This tutorial works through a nanobody, a single-domain antibody, as its side chains are changed against one bacterial protein. The target is a secreted protein from Chitinophaga, labelled as a Por secretion system target; the sequence shown may be one domain of it.

Target sequence: MDQWSFILVASQLAGIFSVGEKAYTIRQDGAYANRFEISVAGDKVRGPVILTVLNDQHIPVRIIPFEPSSFASAQKVQLTGLPSGKYIFNFSLTGKAGEKAFEIRQE

Starting binder sequence: QVQLQESGGGLVQAGGSLRLSCAASGSISSMARVGWYRQAPGKQRELVAHSILGRVTYYADSVKGRFTISRDNAKNTVYLQMNSLKPEDTAVYYCNAIRLLRDGEVENYWGQGTQVTVSS

This is the structural model for those sequences.
Amino acid sequence: MDQWSFILVASQLAGIFSVGEKAYTIRQDGAYANRFEISVAGDKVRGPVILTVLNDQHIPVRIIPFEPSSFASAQKVQLTGLPSGKYIFNFSLTGKAGEKAFEIRQE
Amino acid sequence: QVQLQESGGGLVQAGGSLRLSCAASGSISSMARVGWYRQAPGKQRELVAHSILGRVTYYADSVKGRFTISRDNAKNTVYLQMNSLKPEDTAVYYCNAIRLLRDGEVENYWGQGTQVTVSS
């Protein structure tokens, strides 16, 4: 049994790896706390892609639809005009959405 | 300018149903997001349900499977169907609609709220 077979079995039991689902990352810029980079791993993105930014009361303050083909490369987003504070990023990919929180500071 | 007015609230026994309506004075079909919030006495306002671009739908865990958000663009109306109501659903319910502006900015519209009271 090679290492790859063990990793697949472990991911089924522990949920460490995702198989067959698209993965995405949202990275906040280290120098500019209102700038973000969004990447989608894998094959061509199909279907609607929407970033919703909500304040800490879950009220949307930005709604950014993306063309799916744009994710052939990382997408850069700069959120100007928002008060500094905590925000929730709801990233919807193919009808499923994940949420991550970020602290935004304006320049 | 869009104004929102909620209706359909009232007193209902636990296990009952209510349908809330939110009538808009302008086109609802142009709204990127419609949503319902509620606020019980002494508590913070919480998101109950929303629909973004007609494709992303969210329900709070406490209402999932019991509440349904929908809209009728021809009637400029957003609905919240509330089934299997519980006393903990007692709150003022607020309609929210969001118009998408340039560069992802939004314009928020709120109704005045409608009271829902669920008796045990």

Numbering is sequential along each chain, so binder positions may differ from standard antibody schemes. The binding effects described here are plausible but are predictions only, and the structures are computed too.

The site on the target is mostly greasy. Strands supply Ile50, Thr52, Leu54, the run from Val61 to Pro65, Asn90, Ser92 and Ala97. Loops add Pro48, Gln57, His58, Ile59, Pro60 and Gly95. Arg62 brings positive charge. The starting binder, the first incumbent, meets this surface with CDR1, CDR2, CDR3 and several framework residues.

Variant 1: I52V/L100H

Problem: Is binding to the target preserved in the I52V/L100H variant, which trims a CDR2 side chain and puts a polar ring in CDR3?

Solution: No, it's predicted to be greatly reduced, and the incumbent stays. In the incumbent, Ile52 lies against the target's Thr52 and Ile63, while Leu100 covers Ile63 and Pro65. The model cannot place the variant reliably, so its new contacts are unknown. Polar histidine may suit that greasy patch poorly, but the two substitutions were not separated.

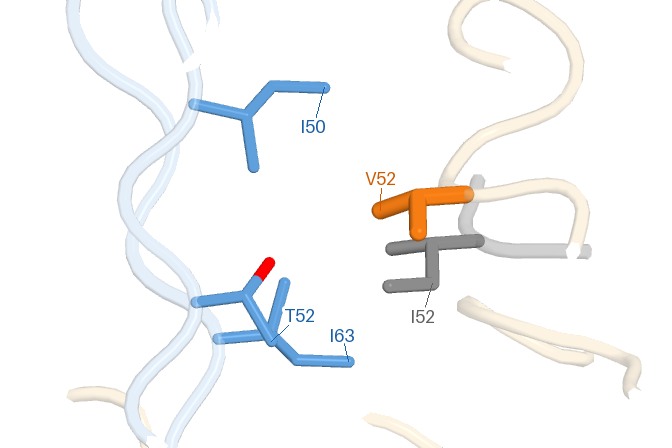
Close-up of I52V, with the old side chain in gray, the new one in orange and the target's Ile50, Thr52 and Ile63 in blue. Here and below, any dashes link polar atoms that lie close in one sampled model; the text counts only contacts that most of the models share.

Variant 2: R33I

Problem: Evaluate how R33I, a swap of charge for grease in CDR1, affects this binder compared with the incumbent.

Solution: It is predicted to match the incumbent, which is kept. Arg33 rests against the target's Pro60; Ile33 does the same and also reaches Ile63. Elsewhere, binder His50 gains Pro60, while Tyr37 loses its packing against His58 and Glu105 loses Arg62. These gains and losses may roughly cancel.

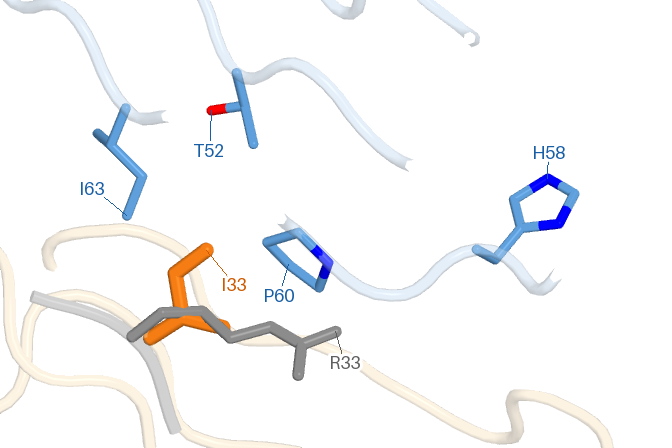
Close-up of R33I beside the target's Thr52, His58, Pro60 and Ile63.

Variant 3: L53Y/D103S/G104D

Problem: What happens to affinity for the target when L53Y/D103S/G104D is introduced, changing one CDR2 and two CDR3 residues?

Solution: Predicted affinity falls sharply, so the incumbent remains. Before the change, Leu53 sits on the target's Ile50, Asp103 just grazes Arg62, and Gly104 shares a backbone-to-backbone hydrogen bond with Ile63. No dependable placement emerges for the variant. An acidic side chain at 104, near greasy Ile63, is one plausible problem, though any of the three substitutions could be responsible.

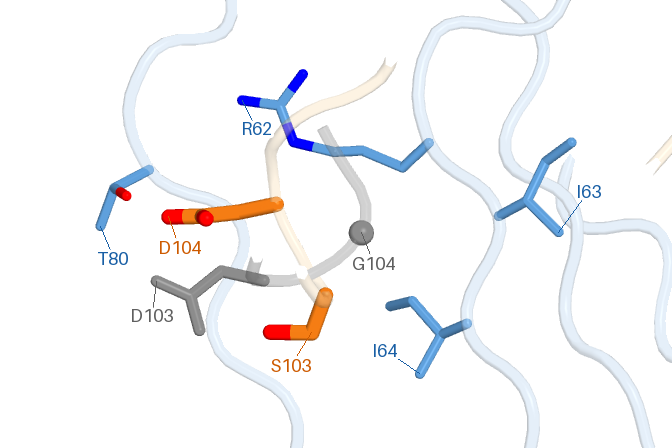
Close-up of G104D and D103S near the target's Arg62, Ile63, Ile64 and Thr80.

Variant 4: I52V/G104D

Problem: Does I52V/G104D hurt the binder's binding, with one substitution in CDR2 and one in CDR3?

Solution: Yes, it is predicted to hurt binding, and the incumbent holds its place. Ile52 had covered the target's Thr52 and Ile63, and Gly104 had paired with Ile63 through the backbone. Again the modelled complex is too uncertain to show what replaces them. Acidic Asp104 is a suspect here too, but I52V came with it, so the blame cannot be assigned.

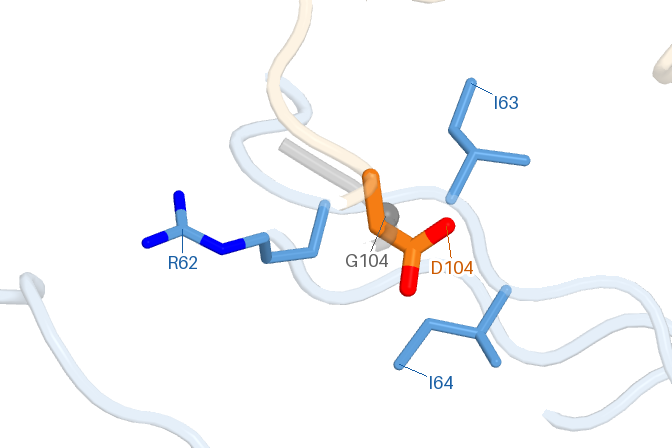
Close-up of G104D near the target's Arg62, Ile63 and Ile64.

Variant 5: R33I/N108H

Problem: Is binding to the target preserved in the R33I/N108H variant, which pairs the CDR1 substitution seen earlier with a new one in CDR3?

Solution: Preserved and improved, by prediction; both substitutions carry forward in a new incumbent. Ile33 touches the target's Pro60 and Ile63, where Arg33 met only Pro60. His108 keeps the side-chain hydrogen bond that Asn108 made to the backbone of Pro60, and its ring also lies against that proline. Since R33I alone changed little, the added ring contact may help, perhaps only in combination.

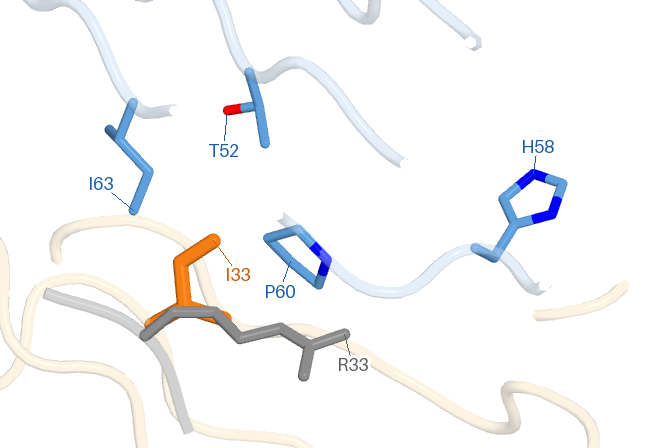
Close-up of R33I beside the target's Thr52, His58, Pro60 and Ile63.

Variant 6: Y58R/L100F

Problem: Evaluate how Y58R/L100F affects this binder compared with the incumbent, given a new positive charge in CDR2 and an aromatic ring in CDR3.

Solution: It is predicted to underperform the incumbent, which stays. Tyr58 only brushes the target's His58, Asn90 and Glu99, whereas Arg58 forms a salt bridge with Glu99. Phe100 still covers Ile63 and Pro65, as Leu100 did. Binder Val56 loses Ser92. The new salt bridge evidently does not compensate, and the contacts do not show which substitution costs more.

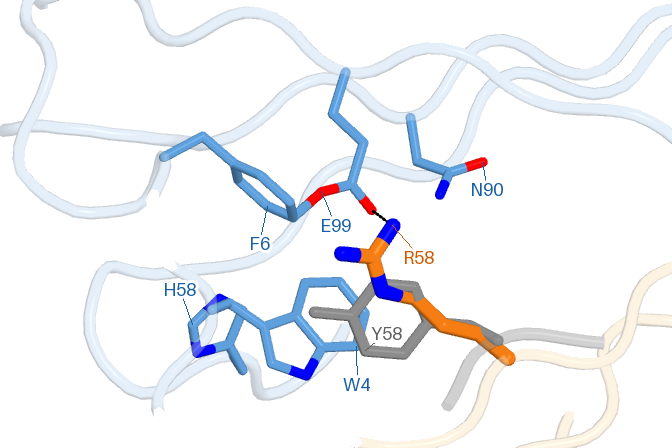
Close-up of Y58R near the target's Trp4, Phe6, His58, Asn90 and Glu99.

Variant 7: I52Q/R55L/E105D

Problem: What happens to affinity for the target when I52Q/R55L/E105D is introduced, altering two CDR2 residues and one in CDR3?

Solution: Predicted affinity holds steady, and the incumbent is retained. Gln52 skims the target's Ile50 and Thr52 just as Ile52 does here, and Leu55 stays on Pro48 in place of Arg55. Asp105 makes a salt bridge with Arg62, which Glu105 had only packed against. Leu53 loses Ile50 and Val56 loses Ser92, so the new charge pairing may be offset by lost packing.

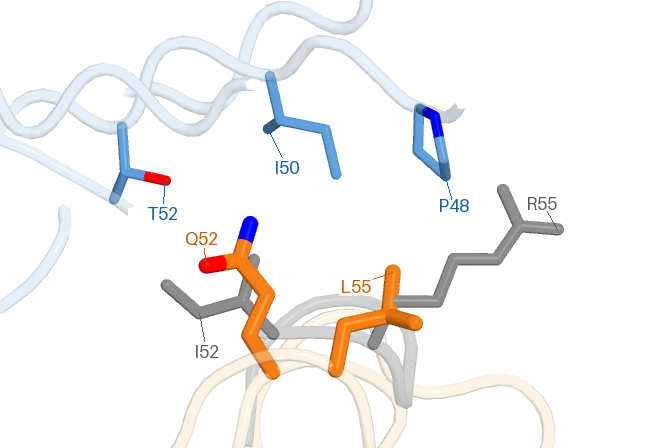
Close-up of I52Q and R55L near the target's Pro48, Ile50 and Thr52.

Variant 8: G104L

Problem: Does G104L hurt the binder's binding, now that a CDR3 glycine gains a greasy side chain?

Solution: Yes, it is predicted to hurt binding, so the incumbent is unchanged. Gly104 makes a backbone-to-backbone hydrogen bond with the target's Ile63. Leu104 loses that bond and packs against Ile64 instead, while binder Leu100 gives up Ile63. The extra greasy contact probably does not repay the lost hydrogen bond.

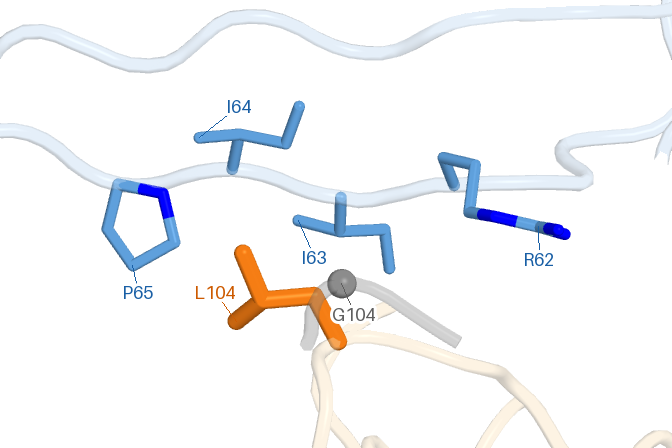
Close-up of G104L near the target's Arg62, Ile63, Ile64 and Pro65.

Variant 9: R55I

Problem: Is binding to the target preserved in the R55I variant, where a CDR2 arginine becomes a greasy, branched residue?

Solution: Preserved and improved, by prediction, and R55I joins the incumbent. Both Arg55 and Ile55 rest against the target's Pro48, so the partner is the same. Binder Val56 loses Ser92 along the way. A likely reason for the gain is that an uncharged, greasy side chain suits proline better than a charged one.

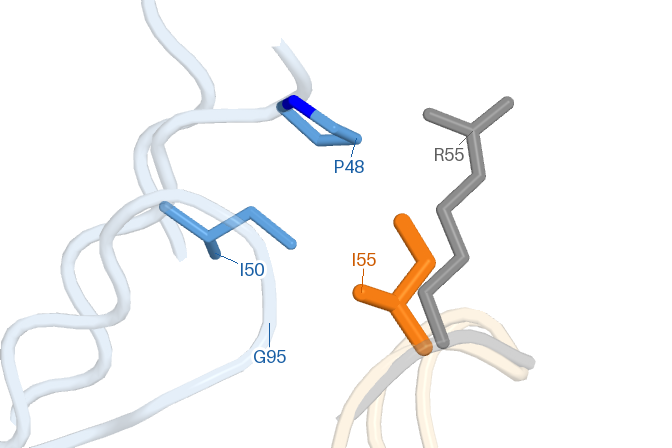
Close-up of R55I near the target's Pro48, Ile50 and Gly95.

Variant 10: I98V

Problem: Evaluate how I98V, a small trim in CDR3, affects this binder compared with the incumbent.

Solution: It is predicted to outperform the incumbent and takes its place. Ile98 leans on the target's Pro60; Val98 leaves it and only skims Ile63. Meanwhile, binder His108 gains packing against Ile59. The smaller side chain may let its neighbors settle better, but the contacts alone do not fully explain the improvement.

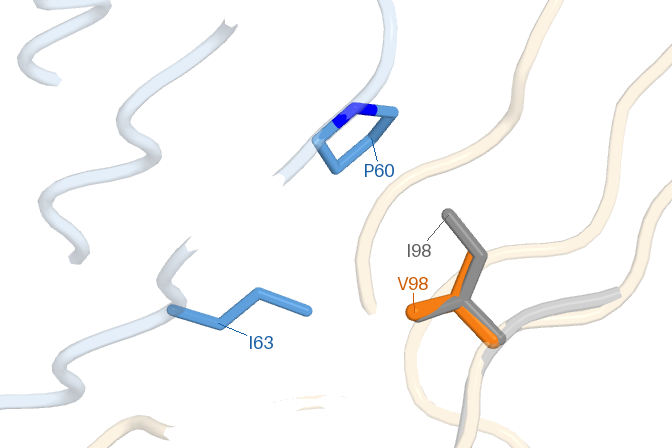
Close-up of I98V near the target's Pro60 and Ile63.

Variant 11: D103E

Problem: What happens to affinity for the target when D103E is introduced, lengthening an acidic CDR3 side chain?

Solution: Predicted affinity holds steady, and the incumbent stays. Asp103 and Glu103 alike make only marginal contact with the target's Arg62. Binder Ile52 gains packing on Thr52, with no clear benefit overall. Keeping the same negative charge at the edge of the interface plausibly explains why so little changes.

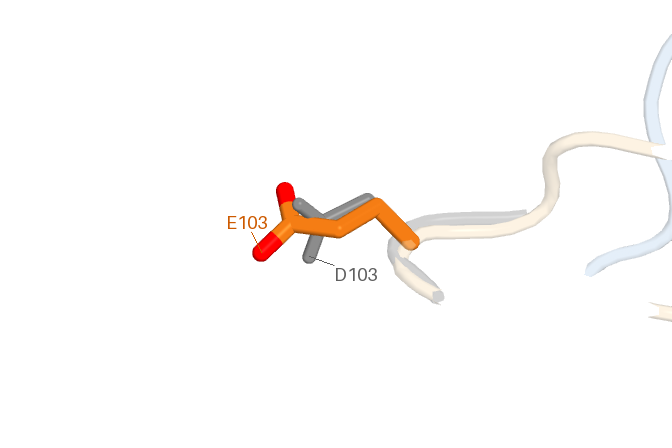
Close-up of D103E, where no target residue is close enough to be drawn.

Variant 12: V106F

Problem: Does V106F hurt the binder's binding when a large aromatic ring replaces a compact CDR3 side chain?

Solution: Yes, it is predicted to hurt binding badly, and the incumbent remains. Val106 touches the target's Val61, Arg62 and Ile63; Phe106 keeps all three and adds Pro60. Binder His50, Ile52 and Leu53 gain contacts as well. Yet Gly104 loses its backbone hydrogen bond with Ile63, Leu100 loses Pro65, and His108 loses Ile59. The ring is probably too bulky for its neighbors to keep their places.

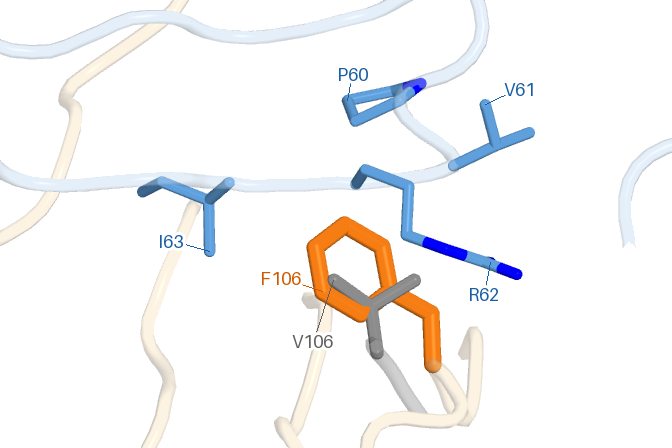
Close-up of V106F near the target's Pro60, Val61, Arg62 and Ile63.

Variant 13: Y58M/G104K

Problem: Is binding to the target preserved in the Y58M/G104K variant, with one substitution in CDR2 and one in CDR3?

Solution: Yes, it is predicted to be essentially preserved, though the incumbent is not replaced. Tyr58 had hydrogen-bonded to the target's Asn90 and packed on Asn90 and Ala97; Met58 shifts to Glu99. Lys104 keeps glycine's backbone hydrogen bond with Ile63 and adds packing on Ile64. Keeping that bond may be why this substitution is tolerated, although the pair was tested only together.

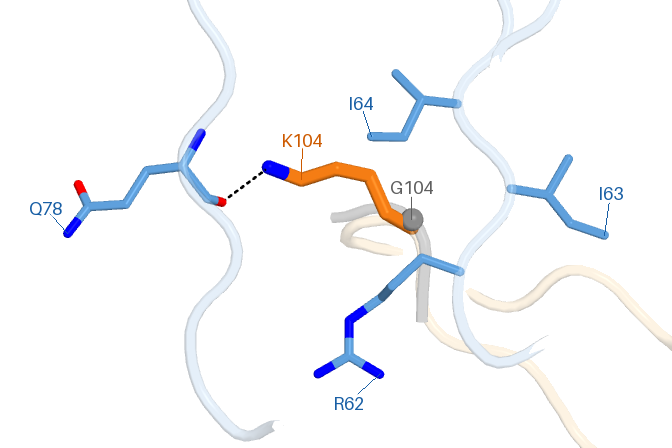
Close-up of G104K near the target's Arg62, Ile63, Ile64 and Gln78.

Variant 14: V98W

Problem: Evaluate how V98W, which puts a very large aromatic side chain in CDR3, affects this binder compared with the incumbent.

Solution: It is predicted to underperform the incumbent by a wide margin, so Val98 stays. Trp98 packs against the target's Pro60, where Val98 had only skimmed Ile63. Binder His50, Ile55 and Val56 also gain contacts. But Val106 loses Arg62, and His108 loses its packing on both Ile59 and Pro60. The bulk of tryptophan probably disturbs more than it adds.

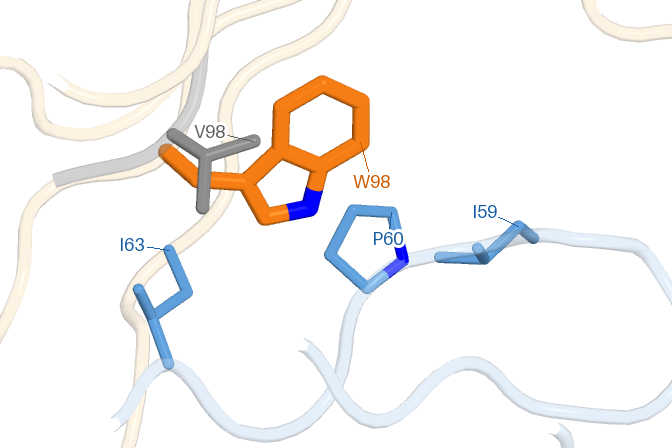
Close-up of V98W near the target's Ile59, Pro60 and Ile63.

Variant 15: Y58W

Problem: What happens to affinity for the target when Y58W is introduced, exchanging one CDR2 aromatic for a larger one?

Solution: Predicted affinity holds steady, and the incumbent is kept. Tyr58 hydrogen-bonds to the target's Asn90 and packs on Asn90 and Ala97. Trp58 gives up all of that for a faint touch on Glu99. The lost contacts therefore seem to contribute little on balance.

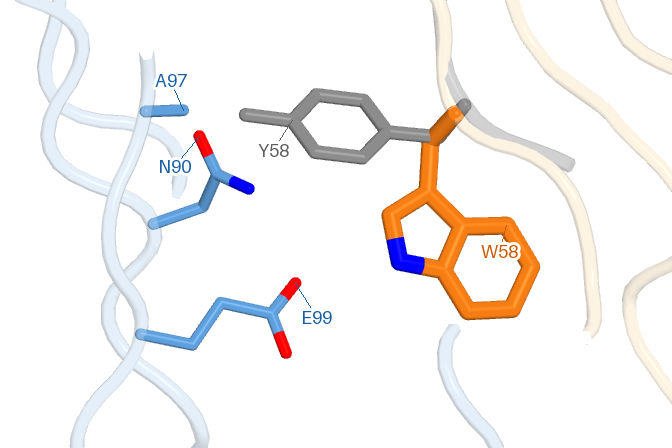
Close-up of Y58W near the target's Asn90, Ala97 and Glu99.

Variant 16: L100F/D103Y

Problem: Does L100F/D103Y hurt the binder's binding, with two aromatic residues entering CDR3?

Solution: Yes, it is predicted to hurt binding, and the incumbent stands. Phe100 covers the same target residues as Leu100, Ile63 and Pro65. Tyr103 has no lasting contact, whereas Asp103 had lightly touched Arg62. Losing a negative charge near Arg62 may matter, but L100F could equally be at fault.

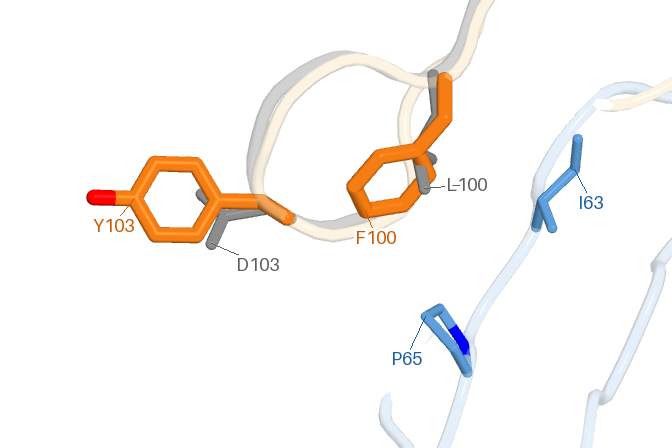
Close-up of L100F and D103Y near the target's Ile63 and Pro65.

Variant 17: Y58S/D103E/H108N

Problem: Is binding to the target preserved in the Y58S/D103E/H108N variant, which shrinks a CDR2 residue, lengthens a CDR3 acid and returns position 108 to asparagine?

Solution: Preserved and improved, by prediction, and all three substitutions enter the incumbent. Ser58 only brushes the target's Asn90, losing tyrosine's hydrogen bond and packing. Glu103 has no lasting contact. Asn108 keeps the side-chain hydrogen bond to the backbone of Pro60 but drops histidine's packing on Ile59 and Pro60, while Val98 gains Pro60. D103E alone was neutral, so the gain may come from Y58S, H108N or the combination; the contacts do not settle it.

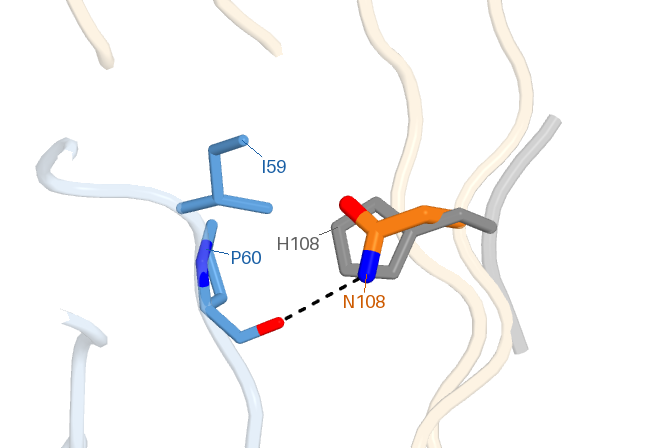
Close-up of H108N near the target's Ile59 and Pro60.

The final design

The last incumbent is the best design overall, predicted to bind far better than the start. It carries R33I, R55I, Y58S, I98V and D103E, with Asn108 as at the beginning. Its modelled interface is a confident one.

Final binder sequence: QVQLQESGGGLVQAGGSLRLSCAASGSISSMAIVGWYRQAPGKQRELVAHSILGIVTSYADSVKGRFTISRDNAKNTVYLQMNSLKPEDTAVYYCNAVRLLREGEVENYWGQGTQVTVSS

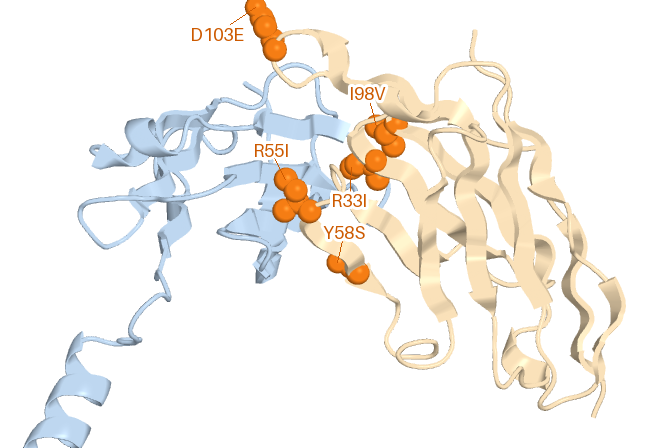
The whole final complex, with the target in pale blue, the binder in pale orange and the side chains that differ from the start as orange spheres.

What this target wants from a binder

The predictions favor compact, greasy side chains over the target's greasy surface. At 55, isoleucine beats arginine against Pro48. At 98, valine beats isoleucine, and tryptophan is much worse. At 106, valine fits where phenylalanine does not. Leucine is the safest choice at 100, facing Ile63 and Pro65: histidine and phenylalanine appeared only in weaker variants, though never alone. Isoleucine at 33 is neutral by itself and part of one improved pair.

They also favor keeping the backbone hydrogen bond between position 104 and Ile63. Glycine makes it, and lysine kept it in a neutral pair. Leucine lost it and did worse, while aspartate appeared only in weaker combinations. At 108, a polar side chain that can bond to the backbone of Pro60 is wanted; asparagine and histidine both do so, and which is better remains unresolved.

Position 58 is forgiving: tryptophan is neutral, and serine belongs to the final improvement. At 103, aspartate and glutamate are interchangeable when tested alone. Framework residues Tyr37, Leu47 and Trp110 cover His58 and Ile59 and were never varied, so the safe course is to keep them.

What to avoid is oversized rings at 98 and 106, and trading the hydrogen bond at 104 for extra packing. New contacts, even a salt bridge to Glu99, do not guarantee a better prediction.